# Editing a nanobody against a phage helix-turn-helix protein

The target is a helix-turn-helix domain containing protein from an uncultured Caudovirales phage.

Target sequence: MLIKVRGVTYPSVKAAAEALEVKTDAIYSALNRGNMDTVGMGKSQPRPVDLDGVVFPSIRSASLALGFGRTYLSKVLSRESAHGLKKVREAVEVYKEKNKCTT

Starting nanobody, numbered sequentially: QVQLVESGGGLVQPRGSLRLSCAASGFTSSIYAMSWYRQAPGKEREMVSTIWMRRGTINYSDSVKGRFTISRDNAKNTVYLHMNSLKPEDTAVYYCNAVTNYAWPWGQGTQVTVSS

Computed backbone of the complex, before any changes:
């Protein structure tokens, strides 16, 4: 069974799960939902994030470095919080000012 | 990664109308929201409108509510800002922005000038 995730095709569920570093249950759940786009995103494999030109090791580390709780930024996105997004953007600008001489 | 291209800016008379477009390309399925921001000379960049992709929630700043409409073309990954009843204080560079898990790219900006 061919598995396509974000434009990449895998020869099997097992191959997709190994490449994306998820359990096969996550692949089957995504297939049942009809949405493969988020498989393996936000897992224990951190990916750098670039927020208005400031790079953090992960979305969680960005949330903490900006002075929020570990899950705040991801919750702003998932809950579609316009107020939360504004606060995060303001925090990024403050972070830039504090770190432009020490980075 | 996501790239954004704005178009549709220009010079318009007061009470006129203008439509801005923002075309997104790249990994557009990773986009949570698309927004329009604007920045007038000597002022901070401010949010104008946001459309959230999952639920379709739309937000407007109070200064444009009732005059501007944000919309989305499902087939083209394009977001529009329909600006009506334009005022001189709407003069600014308008920027498109996308919010993803990995980056918050900005477009290059498009100038909107409302002559008095």
């Amino acid at each position: 069974m061919l598995i396509k995730v974000r434009g990449v095709t895998y020869p099997s569920v097992k191959a997709a799960a190994e490449a994306l570093e998820v359990k096969t249950d996550a692949i089957y759940s995504a297939l049942n939902r009809g949405n493969m786009d988020t498989v393996g995103m936000g897992k224990s494999q951190p990916r750098p994030v670039d927020l208005d030109g400031v790079v953090f090791p992960s979305i969680r580390s960005a949330s903490l470095a900006l002075g929020f709780g570990r899950t705040y930024l991801s919750k702003v996105l998932s809950r579609e919080s316009a107020h939360g997004l504004k606060k995060v953007r303001e925090a990024v600008e403050v972070y830039k000012e504090k770190n432009k001489c020490t980075t | 990664q996501v790239q954004l291209v704005e178009s549709g800016g220009g010079l318009v008379q007061p009470r006129g109308s203008l439509r801005l477009s923002c075309a997104a390309s790249g990994f557009t399925s990773s986009i949570y929201a698309m927004s329009w921001y604007r920045q007038a000379p000597g002022k901070e960049r401010e949010m104008v409108s946001t459309i959230w992709m999952r639920r379709g929630t739309i937000n407007y700043s109070d200064s444009v509510k009732g005059r501007f409409t944000i919309s989305r073309d499902n087939a083209k990954n394009t977001v529009y800002l329909h600006m009506n009843s334009l005022k001189p204080e709407d003069t600014a560079v308008y920027y498109c922005n996308a919010v993803t898990n990995y980056a918050w790219p900005w477009g290059q900006g498009t100038q909107v000038t409302v002559s008095s």

Every structure and binding outcome here is computed rather than measured.

## Round 1: asparagine 59 to aspartate, threonine 100 to arginine

Problem: What do new charges in CDR2 and CDR3 do?

Solution: Predicted affinity falls. Asn59 and Thr100 only graze the target's Ala82 and Leu77, and the variant has no reliable pose to explain the loss. The starting design stays.

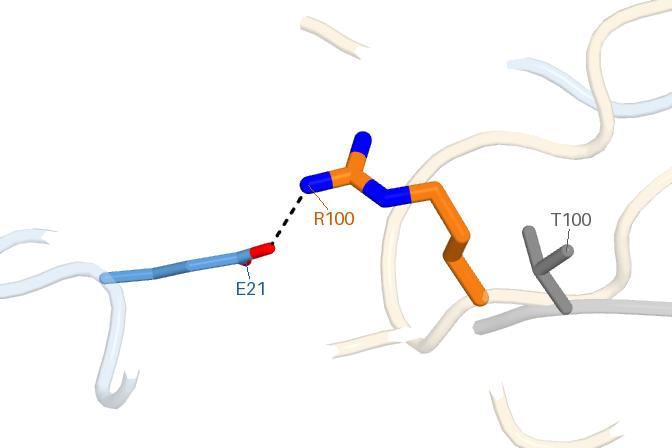
Threonine 100 to arginine with target Glu21, showing the old side chain gray, the new one orange and the target blue. In every panel, a dashed line is a polar contact in that particular model; a bond that most other predictions lack is treated as absent in the text.

## Round 2: arginine 54 to lysine, asparagine 101 to arginine

Problem: How do these CDR2 and CDR3 edits fare together?

Solution: They bring a predicted gain, and both are kept. Previously slight contacts become firmer: Lys54 rests against the target's Glu80 and forms a backbone hydrogen bond to it, while Arg101 settles on the target's Ile59. Either could contribute.

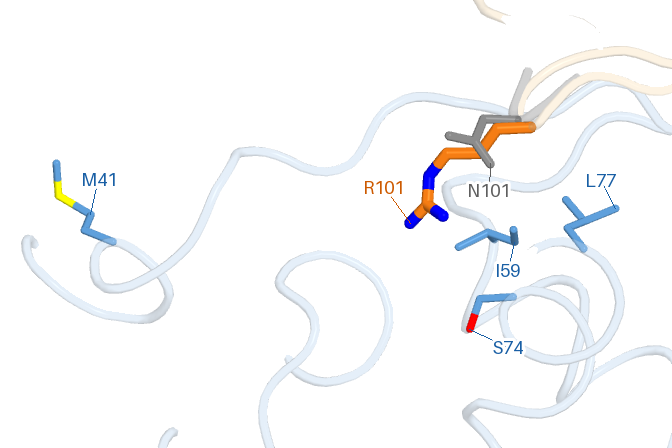
Asparagine 101 to arginine, with target Met41, Ile59, Ser74 and Leu77.

## Round 3: asparagine 97 to glutamate, tryptophan 104 to glutamine

Problem: Can CDR3 take an acid and trade a ring for an amide?

Solution: Predicted affinity drops sharply, and the pair is discarded. Asn97 normally hydrogen-bonds to the target's Arg89, and Trp104 lies against its Leu51, Leu85, Val88 and Arg89. Glutamine probably cannot cover that largely greasy patch, but the variant's pose is uncertain and the edits cannot be separated.

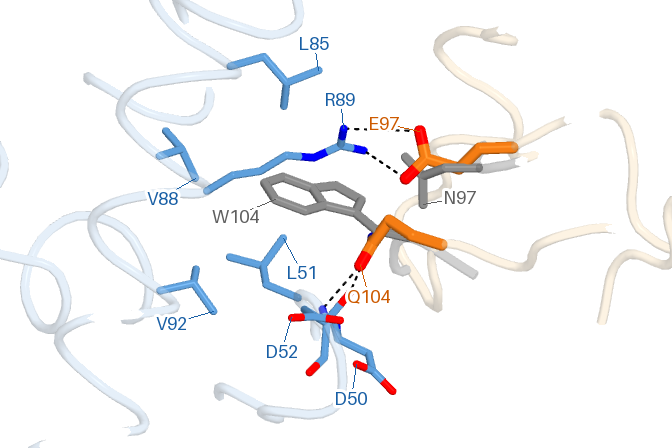
Tryptophan 104 to glutamine and asparagine 97 to glutamate, with target Leu51, Leu85, Val88 and Arg89.

## Round 4: serine 29 to aspartate

Problem: What does a negative charge in CDR1 do?

Solution: It is predicted to improve binding. Ser29 has no consistent partner, whereas Asp29 forms a salt bridge with the target's Arg47. That charge pairing likely explains the gain, and Asp29 carries forward.

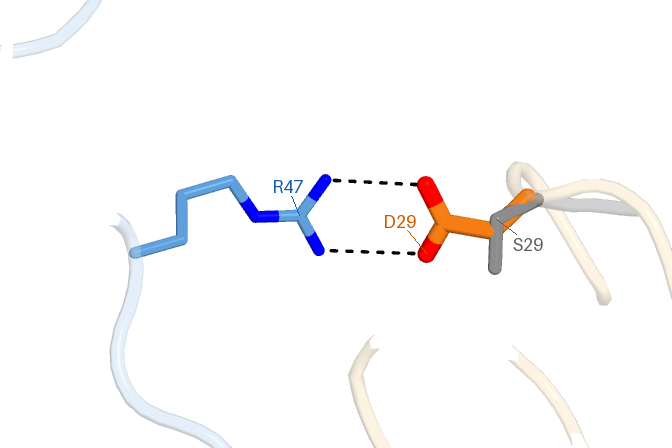
Serine 29 to aspartate, with target Arg47.

## Round 5: methionine 53 to arginine

Problem: Does another positive charge suit CDR2?

Solution: Predicted affinity is lower, so Met53 stays. Both side chains merely brush the target's Glu80, and arginine forms no salt bridge despite the opposite charge. The contacts leave the loss unexplained.

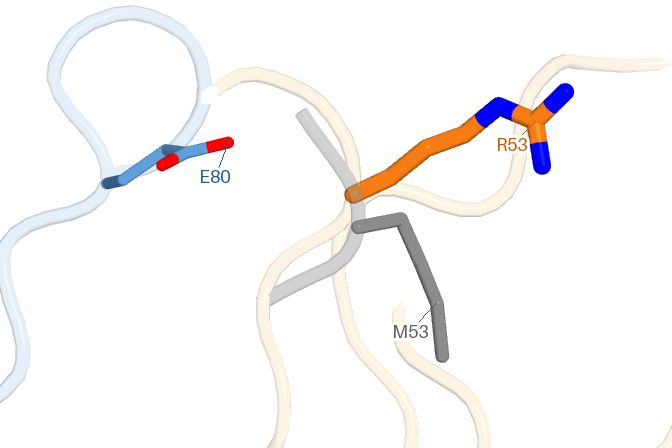
Methionine 53 to arginine, with target Glu80.

## Round 6: valine 99 to isoleucine

Problem: Does one extra carbon in CDR3 matter?

Solution: Predicted affinity is essentially unchanged, and the edit is set aside. Ile99 nestles against the target's Leu85, which valine only skims here, but the binder's Lys54 loses its packing against target Glu80. The two effects may cancel.

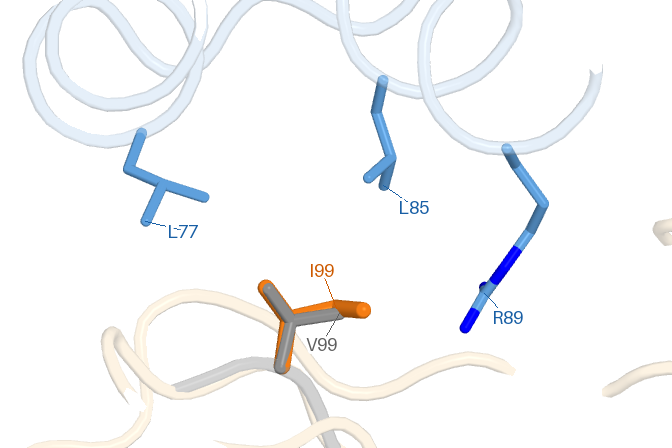
Valine 99 to isoleucine, with target Leu77, Leu85 and Arg89.

## Round 7: tryptophan 52 to phenylalanine, arginine 101 to asparagine

Problem: What follows from smaller side chains in CDR2 and CDR3?

Solution: A large predicted loss follows, and neither edit is kept. Phe52 retains tryptophan's contacts with the target's Glu80, Ala82 and Leu85 but loses Ser81. The binder's Arg55 also loses its salt bridge to Glu80. Asn101 still meets target Ile59, so the CDR2 disruption is a plausible, though unisolated, cause.

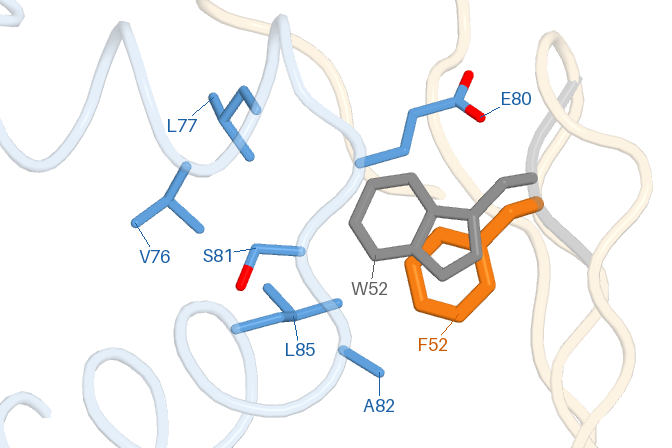
Tryptophan 52 to phenylalanine, with target Glu80, Ser81, Ala82 and Leu85.

## Round 8: alanine 103 to lysine

Problem: How does a lysine fare in CDR3?

Solution: Predicted affinity holds about level. Like alanine, lysine hardly reaches the target's Asp50, so its charge gains no salt bridge. Ala103 stays.

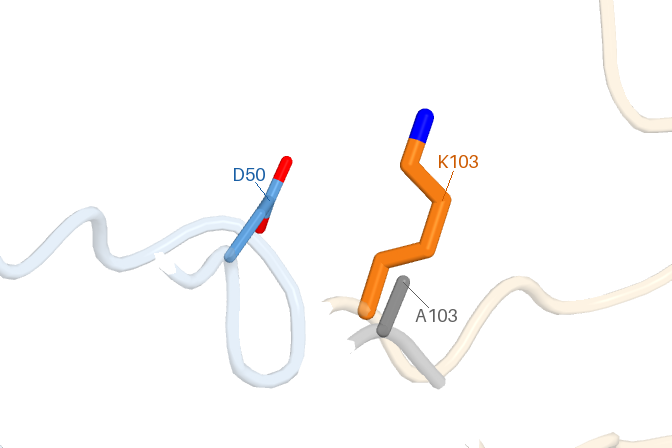
Alanine 103 to lysine, with target Asp50.

## Round 9: valine 99 to isoleucine, alanine 103 to tyrosine

Problem: What happens when both CDR3 positions grow?

Solution: Predicted affinity rises, and both edits join the best design so far. Ile99 presses on the target's Leu85, while Tyr103 only grazes its Arg47 and Asp50. The binder's Trp104 loses its backbone hydrogen bond to Asp50. Isoleucine alone makes little difference, so tyrosine seems to matter, at least in this pairing, though its contacts do not show why.

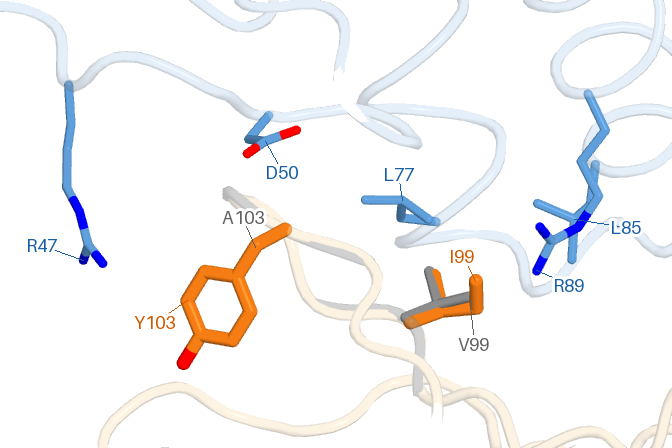
Valine 99 to isoleucine and alanine 103 to tyrosine, with target Arg47, Asp50 and Leu85.

## Round 10: isoleucine 99 to tryptophan, tyrosine 102 to tryptophan

Problem: How does CDR3 respond to bulky tryptophans?

Solution: Predicted affinity falls steeply, and both are dropped. Trp99 extends beyond the target's Leu85 to Val76, Leu77 and Val88. Trp102 preserves tyrosine's contact with target Arg47 and backbone hydrogen bond to Asp50. Crowding is possible, but the broader contacts do not explain the loss.

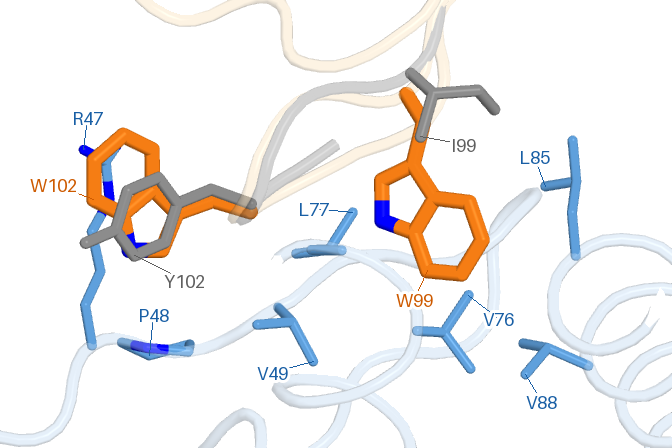
Isoleucine 99 and tyrosine 102 to tryptophan, with target Arg47, Val76, Leu77, Leu85 and Val88.

## Round 11: aspartate 29 to tyrosine, tyrosine 102 to phenylalanine

Problem: What do these aromatic edits in CDR1 and CDR3 do?

Solution: They are predicted to impair binding and are not kept. Tyr29 leans on the target's Pro11, giving up the salt bridge to Arg47. Phe102 holds tyrosine's contacts and adds target Glu21. The missing charge pair is a likely cause, though the lost hydroxyl could also matter.

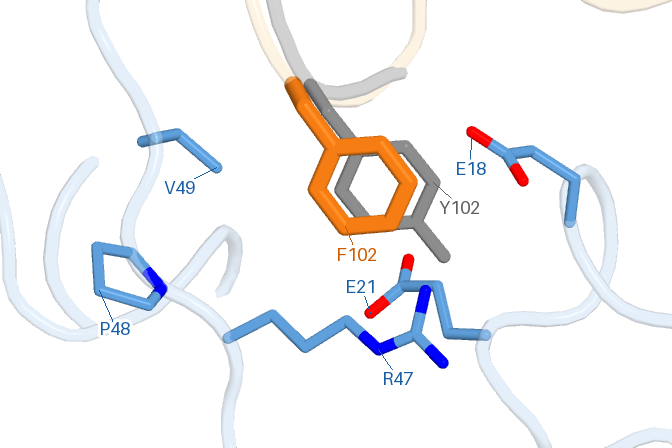
Tyrosine 102 to phenylalanine, with target Glu21 and Arg47 and the old binder overlaid on the new pose.

## Round 12: arginine 101 to threonine

Problem: Does a short side chain suit this CDR3 position?

Solution: The result is a predicted loss, so Arg101 stays. Arginine lies against the target's Ile59, whereas threonine only skims Val49, Ile59 and Leu77. Arginine's long carbon chain may cover this hydrophobic surface better.

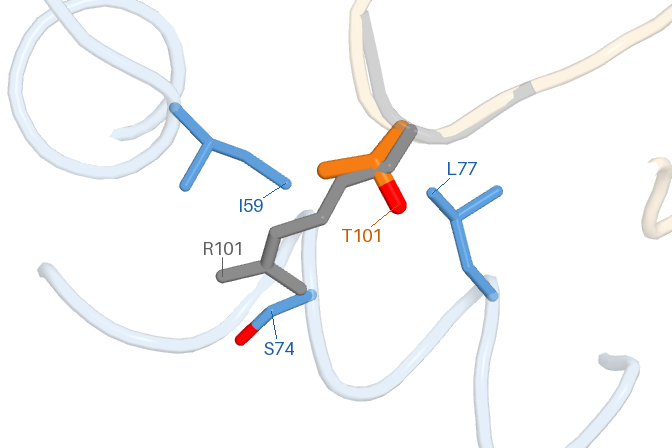
Arginine 101 to threonine, with target Ile59, Ser74 and Leu77.

## Round 13: arginine 55 to phenylalanine, tyrosine 102 to tryptophan

Problem: How do these rings fare in CDR2 and CDR3?

Solution: Predicted affinity is lower, and the pair is dropped. Phe55 still touches the target's Glu80 but loses arginine's salt bridge and its hydrogen bonds to the backbone of target Arg79 and Glu80. Trp102 adds contact with target Val49, while the binder's Trp52 slips off Ala82. The lost polar bonds plausibly outweigh the added packing.

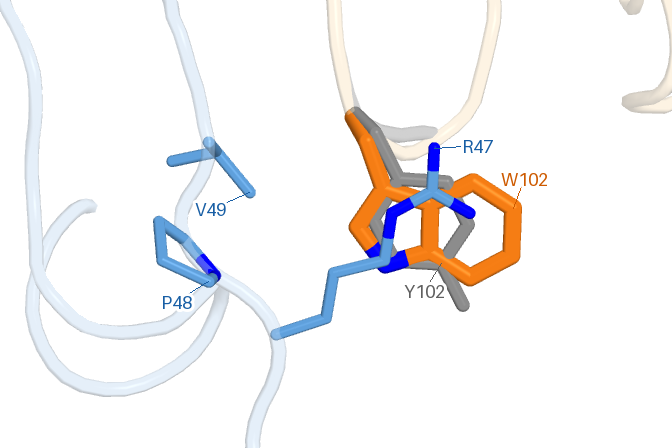
Tyrosine 102 to tryptophan, with target Arg47, Pro48 and Val49.

## Round 14: aspartate 29 to asparagine, methionine 53 to glycine

Problem: What comes of neutralizing a CDR1 charge and removing a CDR2 side chain?

Solution: Predicted affinity is far lower, so neither edit stays. Asparagine resembles aspartate in shape but cannot form the salt bridge with the target's Arg47. Gly53 grazes target Glu80 just as methionine does, though it might loosen the loop. The binder's Trp104 regains its backbone bond to target Asp50, apparently without compensating.

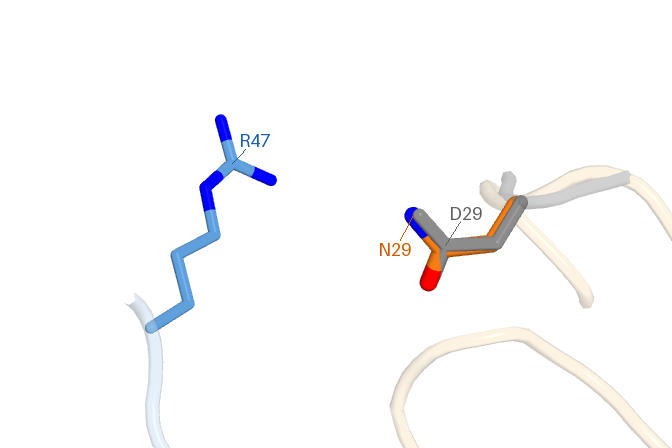
Aspartate 29 to asparagine, with target Arg47.

## Round 15: aspartate 29 to glutamine, tryptophan 104 to arginine

Problem: Can CDR1 take an amide while CDR3 takes a charge?

Solution: The predicted loss is large, and both are discarded. The edits remove the acid paired with the target's Arg47 and the ring covering its Leu51, Val88, Arg89 and Val92. Arginine seems ill suited to a greasy patch bordered by a positive charge, but no dependable pose emerges to check this.

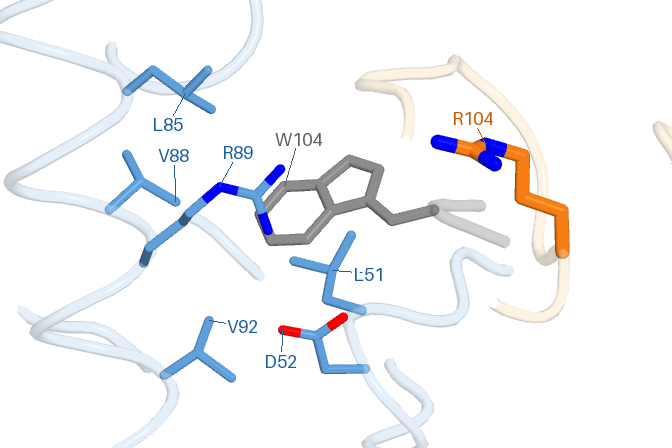
Tryptophan 104 to arginine, overlaid on the earlier design's pose, with target Leu51, Val88, Arg89 and Val92.

## Round 16: tryptophan 52 to phenylalanine, tyrosine 102 to arginine

Problem: What do a smaller CDR2 ring and another CDR3 arginine do?

Solution: Predicted affinity plunges, and neither is kept. Phe52 retains tryptophan's partners, but Arg102 puts a positive charge beside the target's Arg47. The binder's Asp29 and Arg55 lose their salt bridges to Arg47 and Glu80. Repulsion may contribute, as may Phe52, since both variants carrying it lose the Arg55 bridge.

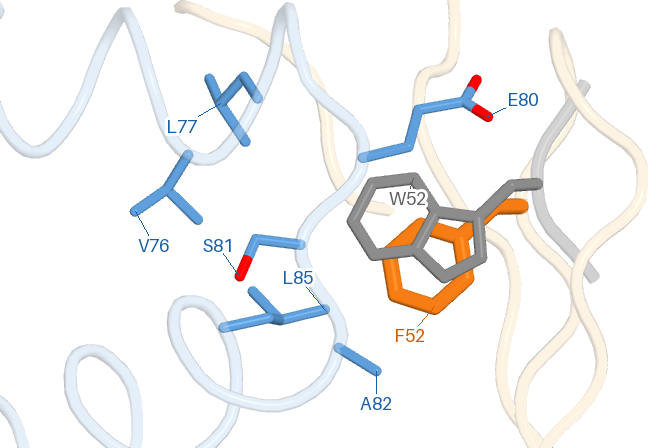
Tryptophan 52 to phenylalanine, with target Glu80, Ser81, Ala82 and Leu85.

## What this target wants

The best design overall comes from round 9 and carries Asp29, Lys54, Ile99, Arg101 and Tyr103. Its predicted affinity is far higher than the starting nanobody's, with moderate confidence in the modelled interface.

Final sequence: QVQLVESGGGLVQPRGSLRLSCAASGFTDSIYAMSWYRQAPGKEREMVSTIWMKRGTINYSDSVKGRFTISRDNAKNTVYLHMNSLKPEDTAVYYCNAITRYYWPWGQGTQVTVSS

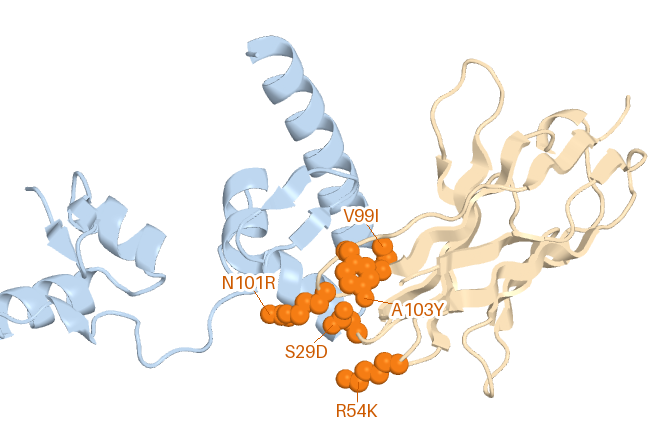
The final complex, with the target pale blue, the binder pale orange and the changed side chains as orange spheres.

The predictions favor well-placed opposite charges: an acid at binder position 29 for the target's Arg47, and Arg55, alongside Lys54, for its Glu80. They also favor a long side chain at 101 against target Ile59.

Hydrophobic coverage comes from the binder's Trp104 over Leu51, Val88 and Val92, Trp52 across Glu80 to Ala82 and Leu85, and Ile99 on Leu85, best paired with Tyr103. Tyr102 holds target Arg47 and the Asp50 backbone, and Asn97 hydrogen-bonds to Arg89. The binder's Tyr32, Tyr37 and Trp106 meet Leu77, Arg89 and Asp52 respectively, but remain untested.

The predictions argue against arginine at 53 and threonine at 101. With less certainty, because the edits come in pairs, they also disfavor neutralizing Asp29 or Arg55, shrinking Trp52, making 104 polar, putting tryptophan at 99 or placing a positive charge beside the target's Arg47.